Designing a minibinder against a Parcubacteria ASCH domain-containing protein

Target sequence: MKKKSRLNLNPNEMAFRKIYWPLLQQKKIFTVFRPDSRMCGEHKGYCEGQKVQARIIDKVGTDWAGIPPKFSGKFFKNIIIKKIEIRKIKQLVRRDFKGSTPDIYDKNLLIYHLGVVYNLSPEEINLESLVTKISFVYL

Starting binder, 63 residues: SVSDDIREGFEEFERANEELGLTDEEKLQFQDLLFEIEAAADDEEKRKEILEKIRELIRKKAQ

The predicted pose of the binder on its target:
Amino acid sequence: MKKKSRLNLNPNEMAFRKIYWPLLQQKKIFTVFRPDSRMCGEHKGYCEGQKVQARIIDKVGTDWAGIPPKFSGKFFKNIIIKKIEIRKIKQLVRRDFKGSTPDIYDKNLLIYHLGVVYNLSPEEINLESLVTKISFVYL
Amino acid sequence: SVSDDIREGFEEFERANEELGLTDEEKLQFQDLLFEIEAAADDEEKRKEILEKIRELIRKKAQ
């Protein structure tokens, strides 16, 4: 049985939906959340101090359909990863969401967002789940 | 609640983008309004005003 996988980003890339491009342009985003542990050296992990391209995708991939995301060729921002924190969602407080996109206001919206984007059931994403909080600055 | 208002406003924004095609300036305008909803966490009347502004902008775009 073929292992289901999304097209992986280059380790030096971070994907953002096209709707967020103006926020990246204005440097209003400096926090993102990803499911599971994504520490340095791990699959899809980042390292503190790493230079990364925050790249816009033209079309979101769908893991359940095996459809990879499509990248825009010309919309990106260079960023440097400043901090990587592994947390259970229940441990997050309001301050942790500062610098996120406006649709990621709190724990409930984070759970909803991750469930939709990564096609996760409530058993797979909930208050006991791990997320990686990634903080960055712009070059 | 604040979260419900944000979800509603964001869904309206996403739907408008899919159905009408928003410019980058319009996307920024809507997302700034969503940040205003967050800033009005203790003021439900203000949040509802912002939601209505989002709907008005969408209606205007759809003309």
């Amino acid at each position: 049985m073929k292992k289901k996988s999304r097209l992986n980003l280059n380790p030096n890339e971070m994907a953002f939906r096209k709707i967020y491009w103006p926020l990246l342009q204005q440097k209003k985003i400096f926090t993102v959340f990803r499911p599971d542990s994504r520490m340095c050296g791990e699959h899809k992990g980042y390292c503190e101090g790493q230079k990364v391209q925050a790249r816009i995708i033209d079309k979101v991939g769908t893991d359940w359909a095996g459809i990879p995301p499509k990248f825009s060729g010309k919309f990106f921002k260079n960023i440097i990863i400043k901090k990587i924190e592994i947390r259970k969602i229940k441990q997050l407080v309001r301050r942790d969401f500062k610098g996120s996109t406006p649709d990621i206001y709190d724990k409930n919206l984070l759970i909803y967002h991750l469930g939709v984007v990564y096609n996760l059931s409530p058993e797979e994403i909930n208050l006991e789940s791990l997320v990686t909080k990634i903080s960055f600055v712009y070059l | 609640s604040v979260s419900d208002d944000i979800r509603e406003g964001f869904e309206e924004f996403e739907r408008a983008n899919e159905e009408l095609g928003l410019t980058d300036e319009e996307k920024l305008q809507f997302q700034d309004l969503l940040f205003e909803i967050e800033a009005a966490a203790d003021d439900e009347e203000k949040r509802k005003e912002i939601l209505e502004k989002i709907r008005e902008l969408i209606r205007k775009k759809a003309q």

The binder's first two helices cover a target site that includes a helical stretch from Lys18 to Gln26, loop residues Arg17, Lys28, Pro102, Asp103, Tyr105 and Asp106, and helical Leu109 and Tyr112. All structures and outcomes here are computed predictions, not measurements.

Each variant is compared with the reference, the best design so far, which changes only where stated. Mutated residues belong to the binder, and the residues they touch belong to the target.

1. What follows from alanine in place of Arg7, tyrosine in place of Phe13 and methionine in place of Lys27? In helix 1, Arg7 rests on Leu109 and Tyr112, and Phe13 on Ile19. Lys27, in helix 2, grazes Lys18, Ile19 and Pro22. Result: The variant ranks lower and has no reliable pose. Alanine may give up useful packing, but the mutations cannot be judged separately.

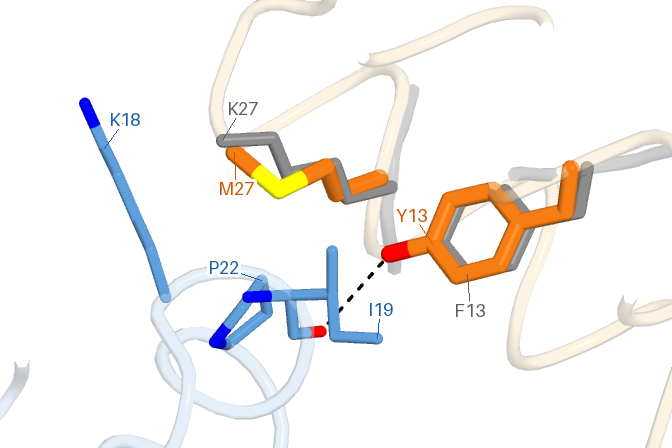
Methionine for Lys27 and tyrosine for Phe13 near Lys18, Ile19 and Pro22, with old side chains gray, new ones orange and target residues blue. Throughout, dashed lines are the polar contacts of just the one model drawn; the text counts only contacts that most of the models share.

2. How does tyrosine in place of Ile6 fare? This helix 1 isoleucine lies against Tyr105 and Leu109. Result: Predicted binding is greatly reduced, and the binder's placement is uncertain. The site probably favors isoleucine's particular shape over a long, polar-tipped ring.

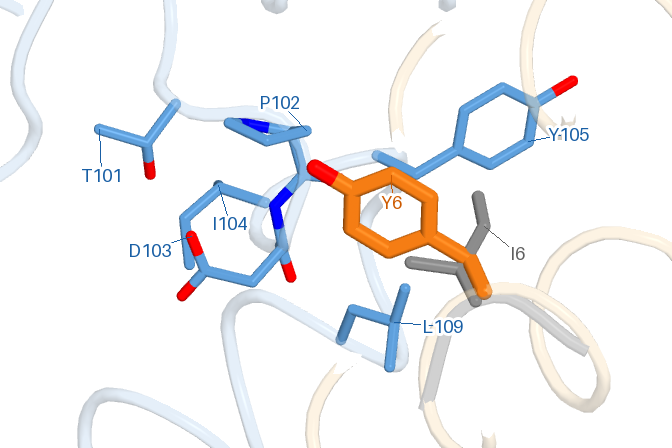
Tyrosine for Ile6, overlaid on the reference pose near Pro102, Tyr105 and Leu109.

3. What about asparagine in place of Ile6, tryptophan in place of Arg7 and glutamine in place of Leu28? Ile6 and Arg7 share Leu109, while Leu28, in helix 2, meets Pro22 and Gln26. Result: This is expected to be a much weaker binder, with no dependable pose. Polar amides may suit the two packing sites poorly, though tryptophan's bulk could also matter.

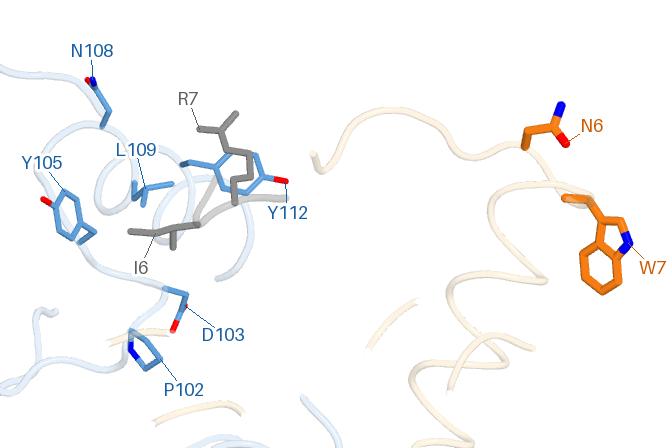
Asparagine for Ile6 and tryptophan for Arg7, overlaid on the reference pose near Tyr105, Leu109 and Tyr112.

4. What happens with methionine in place of Ser3 and glutamate in place of Phe13? Ser3, early in helix 1, hydrogen-bonds to Asp106 and touches Leu109; Phe13 covers Ile19. Result: The pair is expected to reduce affinity sharply, and no trustworthy pose emerges. Losing serine's hydroxyl or putting a charge beside nonpolar Ile19 could be responsible.

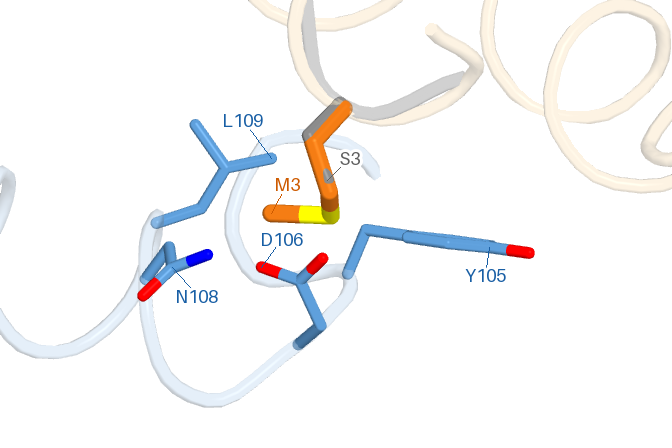
Methionine for Ser3, overlaid on the reference pose near Asp106 and Leu109.

5. What comes of alanine in place of Val2, tyrosine in place of Phe10 and leucine in place of Lys27? In helix 1, Val2 touches Tyr105, and Phe10 lies against Tyr20 and Asp103. Lys27 only brushes the target. Result: Predicted binding is greatly improved, and this becomes the reference. Ala2 keeps Tyr105, Tyr10 hydrogen-bonds to Arg17 and contacts Asp103 and His113, and Leu27 settles on Ile19 and Pro22. Binder residues Ser3, Asp24 and Gln31 lose some packing. The new hydrogen bond and leucine's nonpolar fit are both plausible contributors.

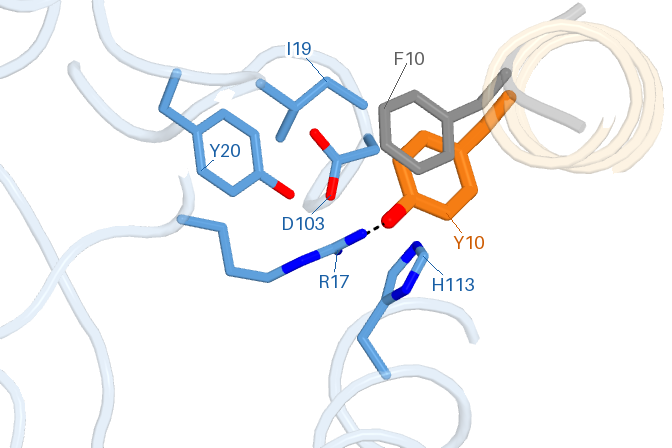
Tyrosine for Phe10 among Arg17, Ile19, Tyr20, Asp103 and His113.

6. What does isoleucine in place of Glu38 do? In the reference, this helix 2 glutamate forms a salt bridge with Arg94 and leans on Tyr105. Result: The mutation is expected to enhance affinity and is carried forward. Ile38 contacts both Pro102 and Tyr105, and binder Gln31 regains Pro102. Covering these two rings with hydrocarbon seems worth more than the salt bridge.

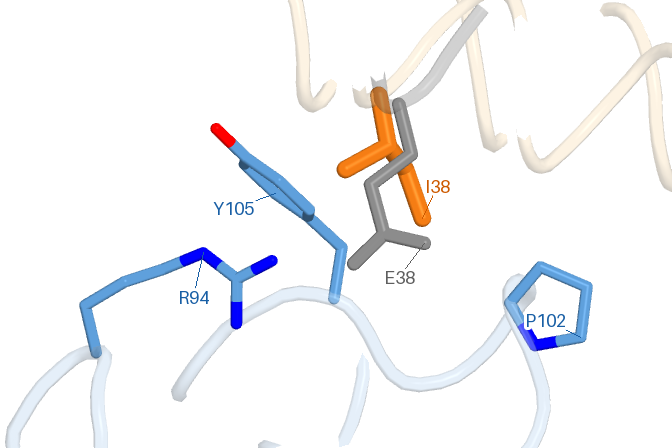
Isoleucine for Glu38 beside Arg94, Pro102 and Tyr105.

7. How do proline in place of Arg7 and glycine in place of Asp32 fare? Arg7 lies along Leu109 and Tyr112, and Asp32, in helix 2, pairs with the target's Lys28. Result: The variant ranks far lower. It adopts a different pose, with Pro7 on Ile19 and Gly32 just reaching Pro102. Both substitutes tend to destabilize helices, which may compound the loss of the original contacts.

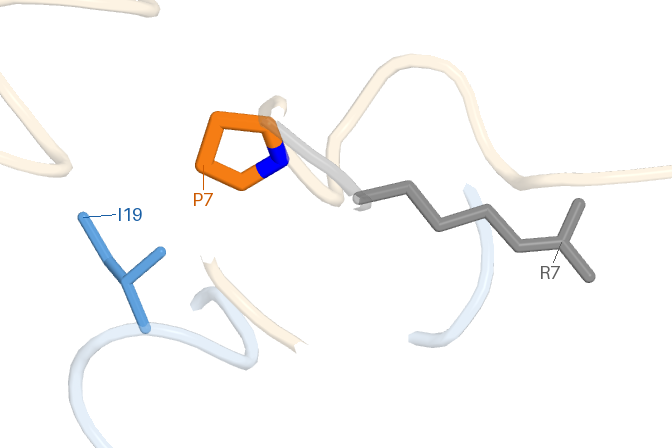
Proline for Arg7 near Ile19, with the reference binder overlaid on the variant's pose.

8. What about lysine in place of Ser3 and valine in place of Ile6? Ser3 hydrogen-bonds to Asp106, and Ile6 sits against Tyr105 and Leu109. Result: A much weaker binder is expected, and its pose is unresolved. Lysine may be too long to reproduce serine's bond, or valine too short to fill isoleucine's space.

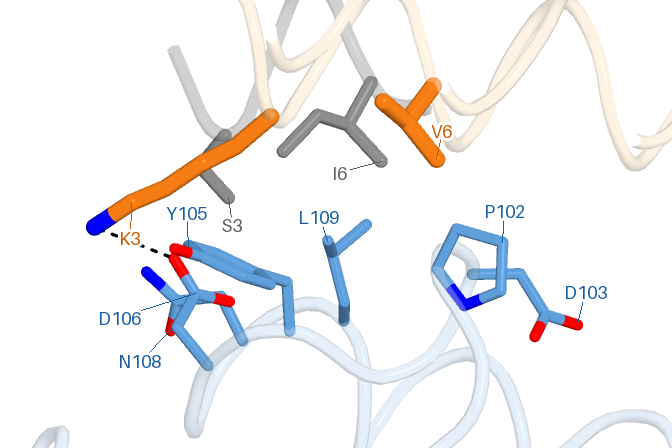
Lysine for Ser3 and valine for Ile6 near Tyr105, Asp106 and Leu109.

9. What follows from valine in place of both Asp24 and Gln31, in helix 2? Asp24 skims Lys18, Trp21 and Pro22. Gln31 hydrogen-bonds to the Ile19 backbone and contacts Leu23 and Pro102. Result: Predicted binding is strongly reduced, with no convincing pose. Valine's side chain cannot donate that hydrogen bond, a possible cause, although the mutation at 24 may contribute.

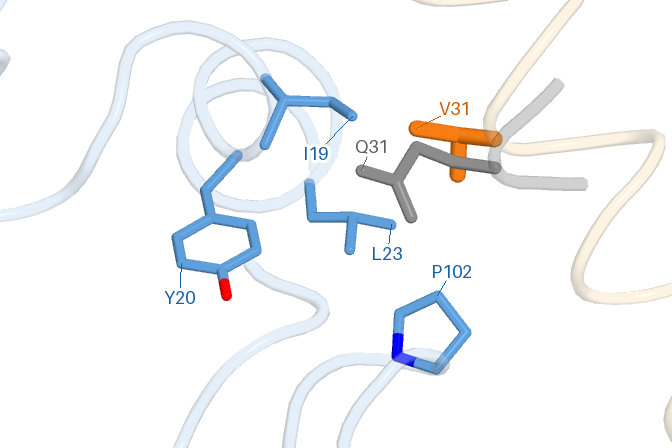
Valine for Gln31 among Ile19, Tyr20, Leu23 and Pro102.

10. What happens with valine in place of Phe13 and phenylalanine in place of Ala41? Phe13 rests on Ile19, while Ala41, in a loop, hardly reaches Tyr105. Result: The design ranks much lower and cannot be placed with confidence. Valine may cover too little of Ile19, or the added ring may crowd Tyr105.

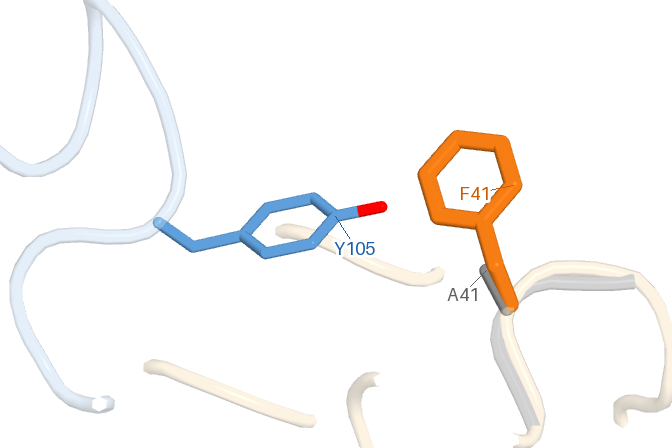
Phenylalanine for Ala41, overlaid on the reference pose near Tyr105.

11. What comes of methionine in place of Tyr10, glutamine in place of Glu11 and tyrosine in place of Phe13? Along helix 1, Tyr10 hydrogen-bonds to Arg17 and contacts Ile19, Asp103 and His113; Glu11 hydrogen-bonds to Tyr112; Phe13 meets Ile19. Result: These mutations are expected to reduce affinity greatly, and the pose is uncertain. Losing the ring and hydroxyl at 10 is one explanation, but tyrosine at 13 also appears in lower-ranked variant 1.

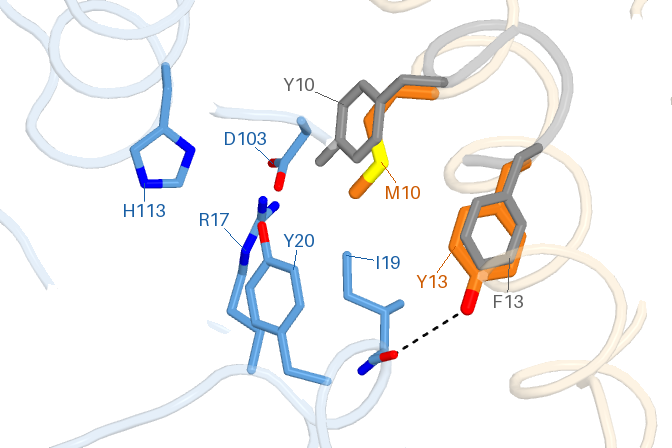
Methionine for Tyr10 and tyrosine for Phe13 near Arg17, Ile19, Asp103 and His113.

12. How do valine in place of Leu28 and serine in place of Ile38 fare? Leu28 spans Pro22 and Gln26, and Ile38 spans Pro102 and Tyr105. Result: This variant is expected to be a far weaker binder. Val28 keeps only Pro22, Ser38 keeps only Tyr105, and binder Gln31 loses Pro102. The shorter side chains probably leave both patches less well covered.

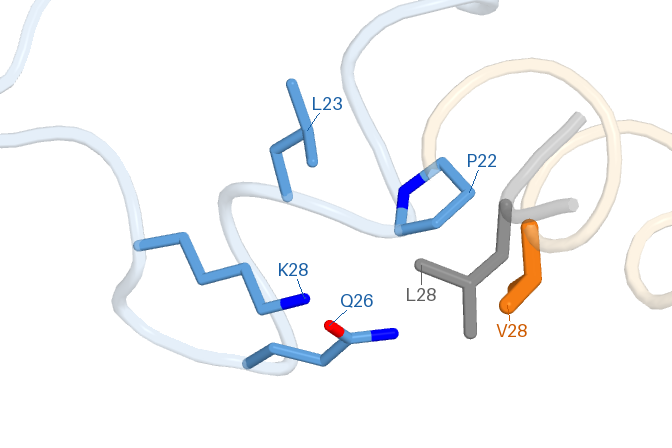
Valine for Leu28 near Pro22, Leu23, Gln26 and the target's Lys28.

13. What about valine in place of Ile6 and phenylalanine in place of Leu28? Ile6 contacts Tyr105 and Leu109; Leu28 contacts Pro22 and Gln26. Result: The pair ranks far lower. Phe28 retains both partners, while Val6 keeps Leu109 but trades Tyr105 for Pro102. On the binder, Ala2, Arg7 and Gln31 lose packing, and Glu14 gains Ile19. Helix 1 may sit less snugly, though either mutation could be the cause.

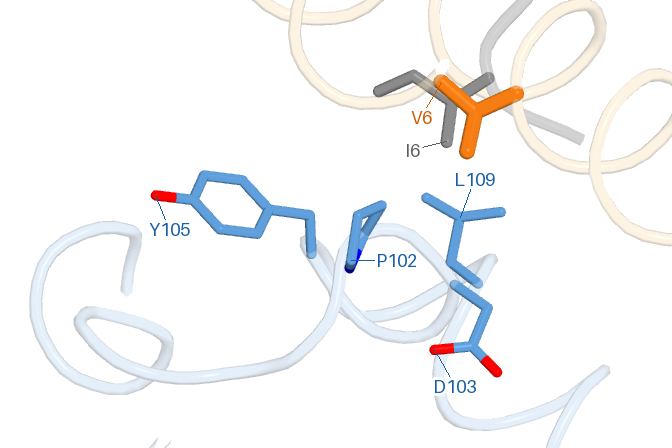
Valine for Ile6 among Pro102, Asp103, Tyr105 and Leu109.

14. What follows from tryptophan in place of Gln31 and arginine in place of Ala62? Gln31 bonds to the Ile19 backbone and touches Leu23 and Pro102; Ala62, in helix 3, has no consistent partner. Result: Predicted binding is improved, making this the reference. Trp31 preserves the hydrogen bond and contacts Ile19, Tyr20, Leu23, Thr101, Pro102 and Asp103. Binder Ser3 and Glu14 gain packing, while Ala2 loses Tyr105. Arg62 finds no lasting partner, so the broad indole ring with its NH donor is the likelier contributor, though it is not tested alone.

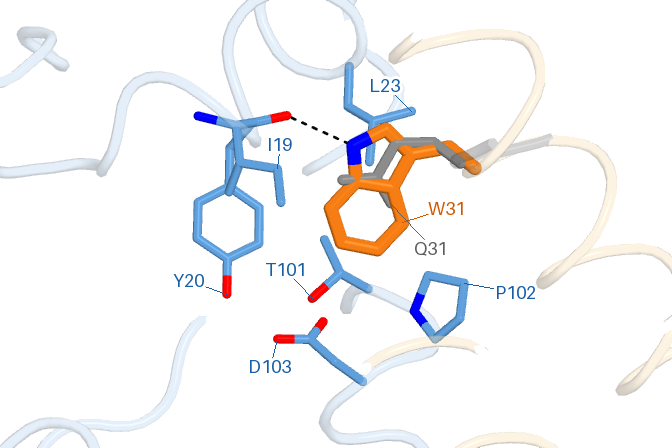
Tryptophan for Gln31 among Ile19, Tyr20, Leu23, Thr101, Pro102 and Asp103.

15. What does aspartate in place of Asn17 do? This helix 1 asparagine only grazes Ile19. Result: Predicted binding is essentially unchanged, so the reference stays. Asp17 brushes Lys18 and Ile19, probably too lightly for its charge to matter.

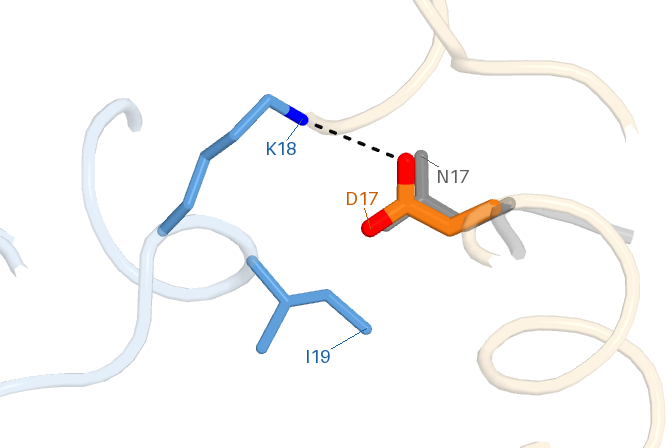
Aspartate for Asn17 near Lys18 and Ile19.

16. What happens with glutamine in place of Ala2, arginine in place of Glu14 and aspartate in place of Asn17? Ala2 has no regular contact, Glu14 forms a salt bridge with the target's Arg17 and touches Ile19, and Asn17 skims Ile19. Result: The variant ranks about level and is not kept. Arg14 loses the bridge but retains Ile19, while Gln2 grazes Arg94 and Asp17 grazes Ile19. The bridge appears dispensable in this combination.

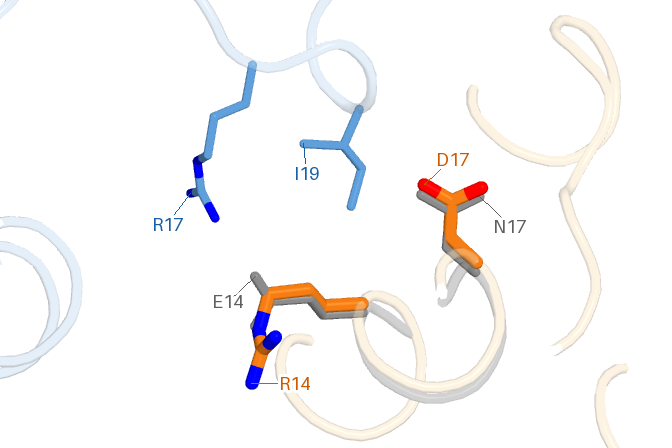
Arginine for Glu14 and aspartate for Asn17 near the target's Arg17 and Ile19.

The best design is variant 14, which carries Ala2, Tyr10, Leu27, Trp31, Ile38 and Arg62. It ranks far higher than the start, and its interface is predicted with confidence.

Final sequence: SASDDIREGYEEFERANEELGLTDEELLQFWDLLFEIIAAADDEEKRKEILEKIRELIRKKRQ

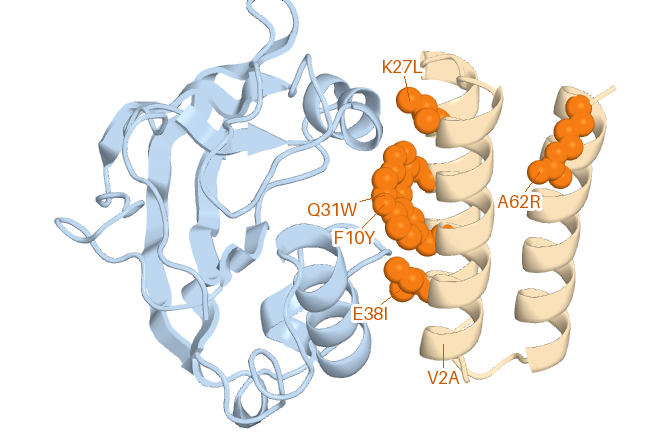
The final complex, with the target pale blue, the binder pale orange and side chains that differ from the start as orange spheres.

The predictions favor close packing over the target's Ile19, Pro22, Pro102, Tyr105 and Leu109. On the binder, that means isoleucine at 6 and 38, leucine at 27 and 28, phenylalanine at 13, and a large hydrogen-bond donor, tryptophan, at 31. Leu34 and Phe35 also cover Pro102 but are never varied. Polar support comes from binder Ser3, Tyr10, Glu11 and Asp32, which meet target Asp106, Arg17, Tyr112 and Lys28 respectively, while binder Arg7 lies along Leu109 and Tyr112.

The predictions disfavor tyrosine at 6, combinations that shrink the packing residues or make them polar, and the pairing of proline and glycine within the helices. Binder positions 2, 14 and 17 seem more tolerant. Only the mutations at 6 (tyrosine), 17 and 38 (isoleucine) are tested singly, so the other preferences are inferred from combinations.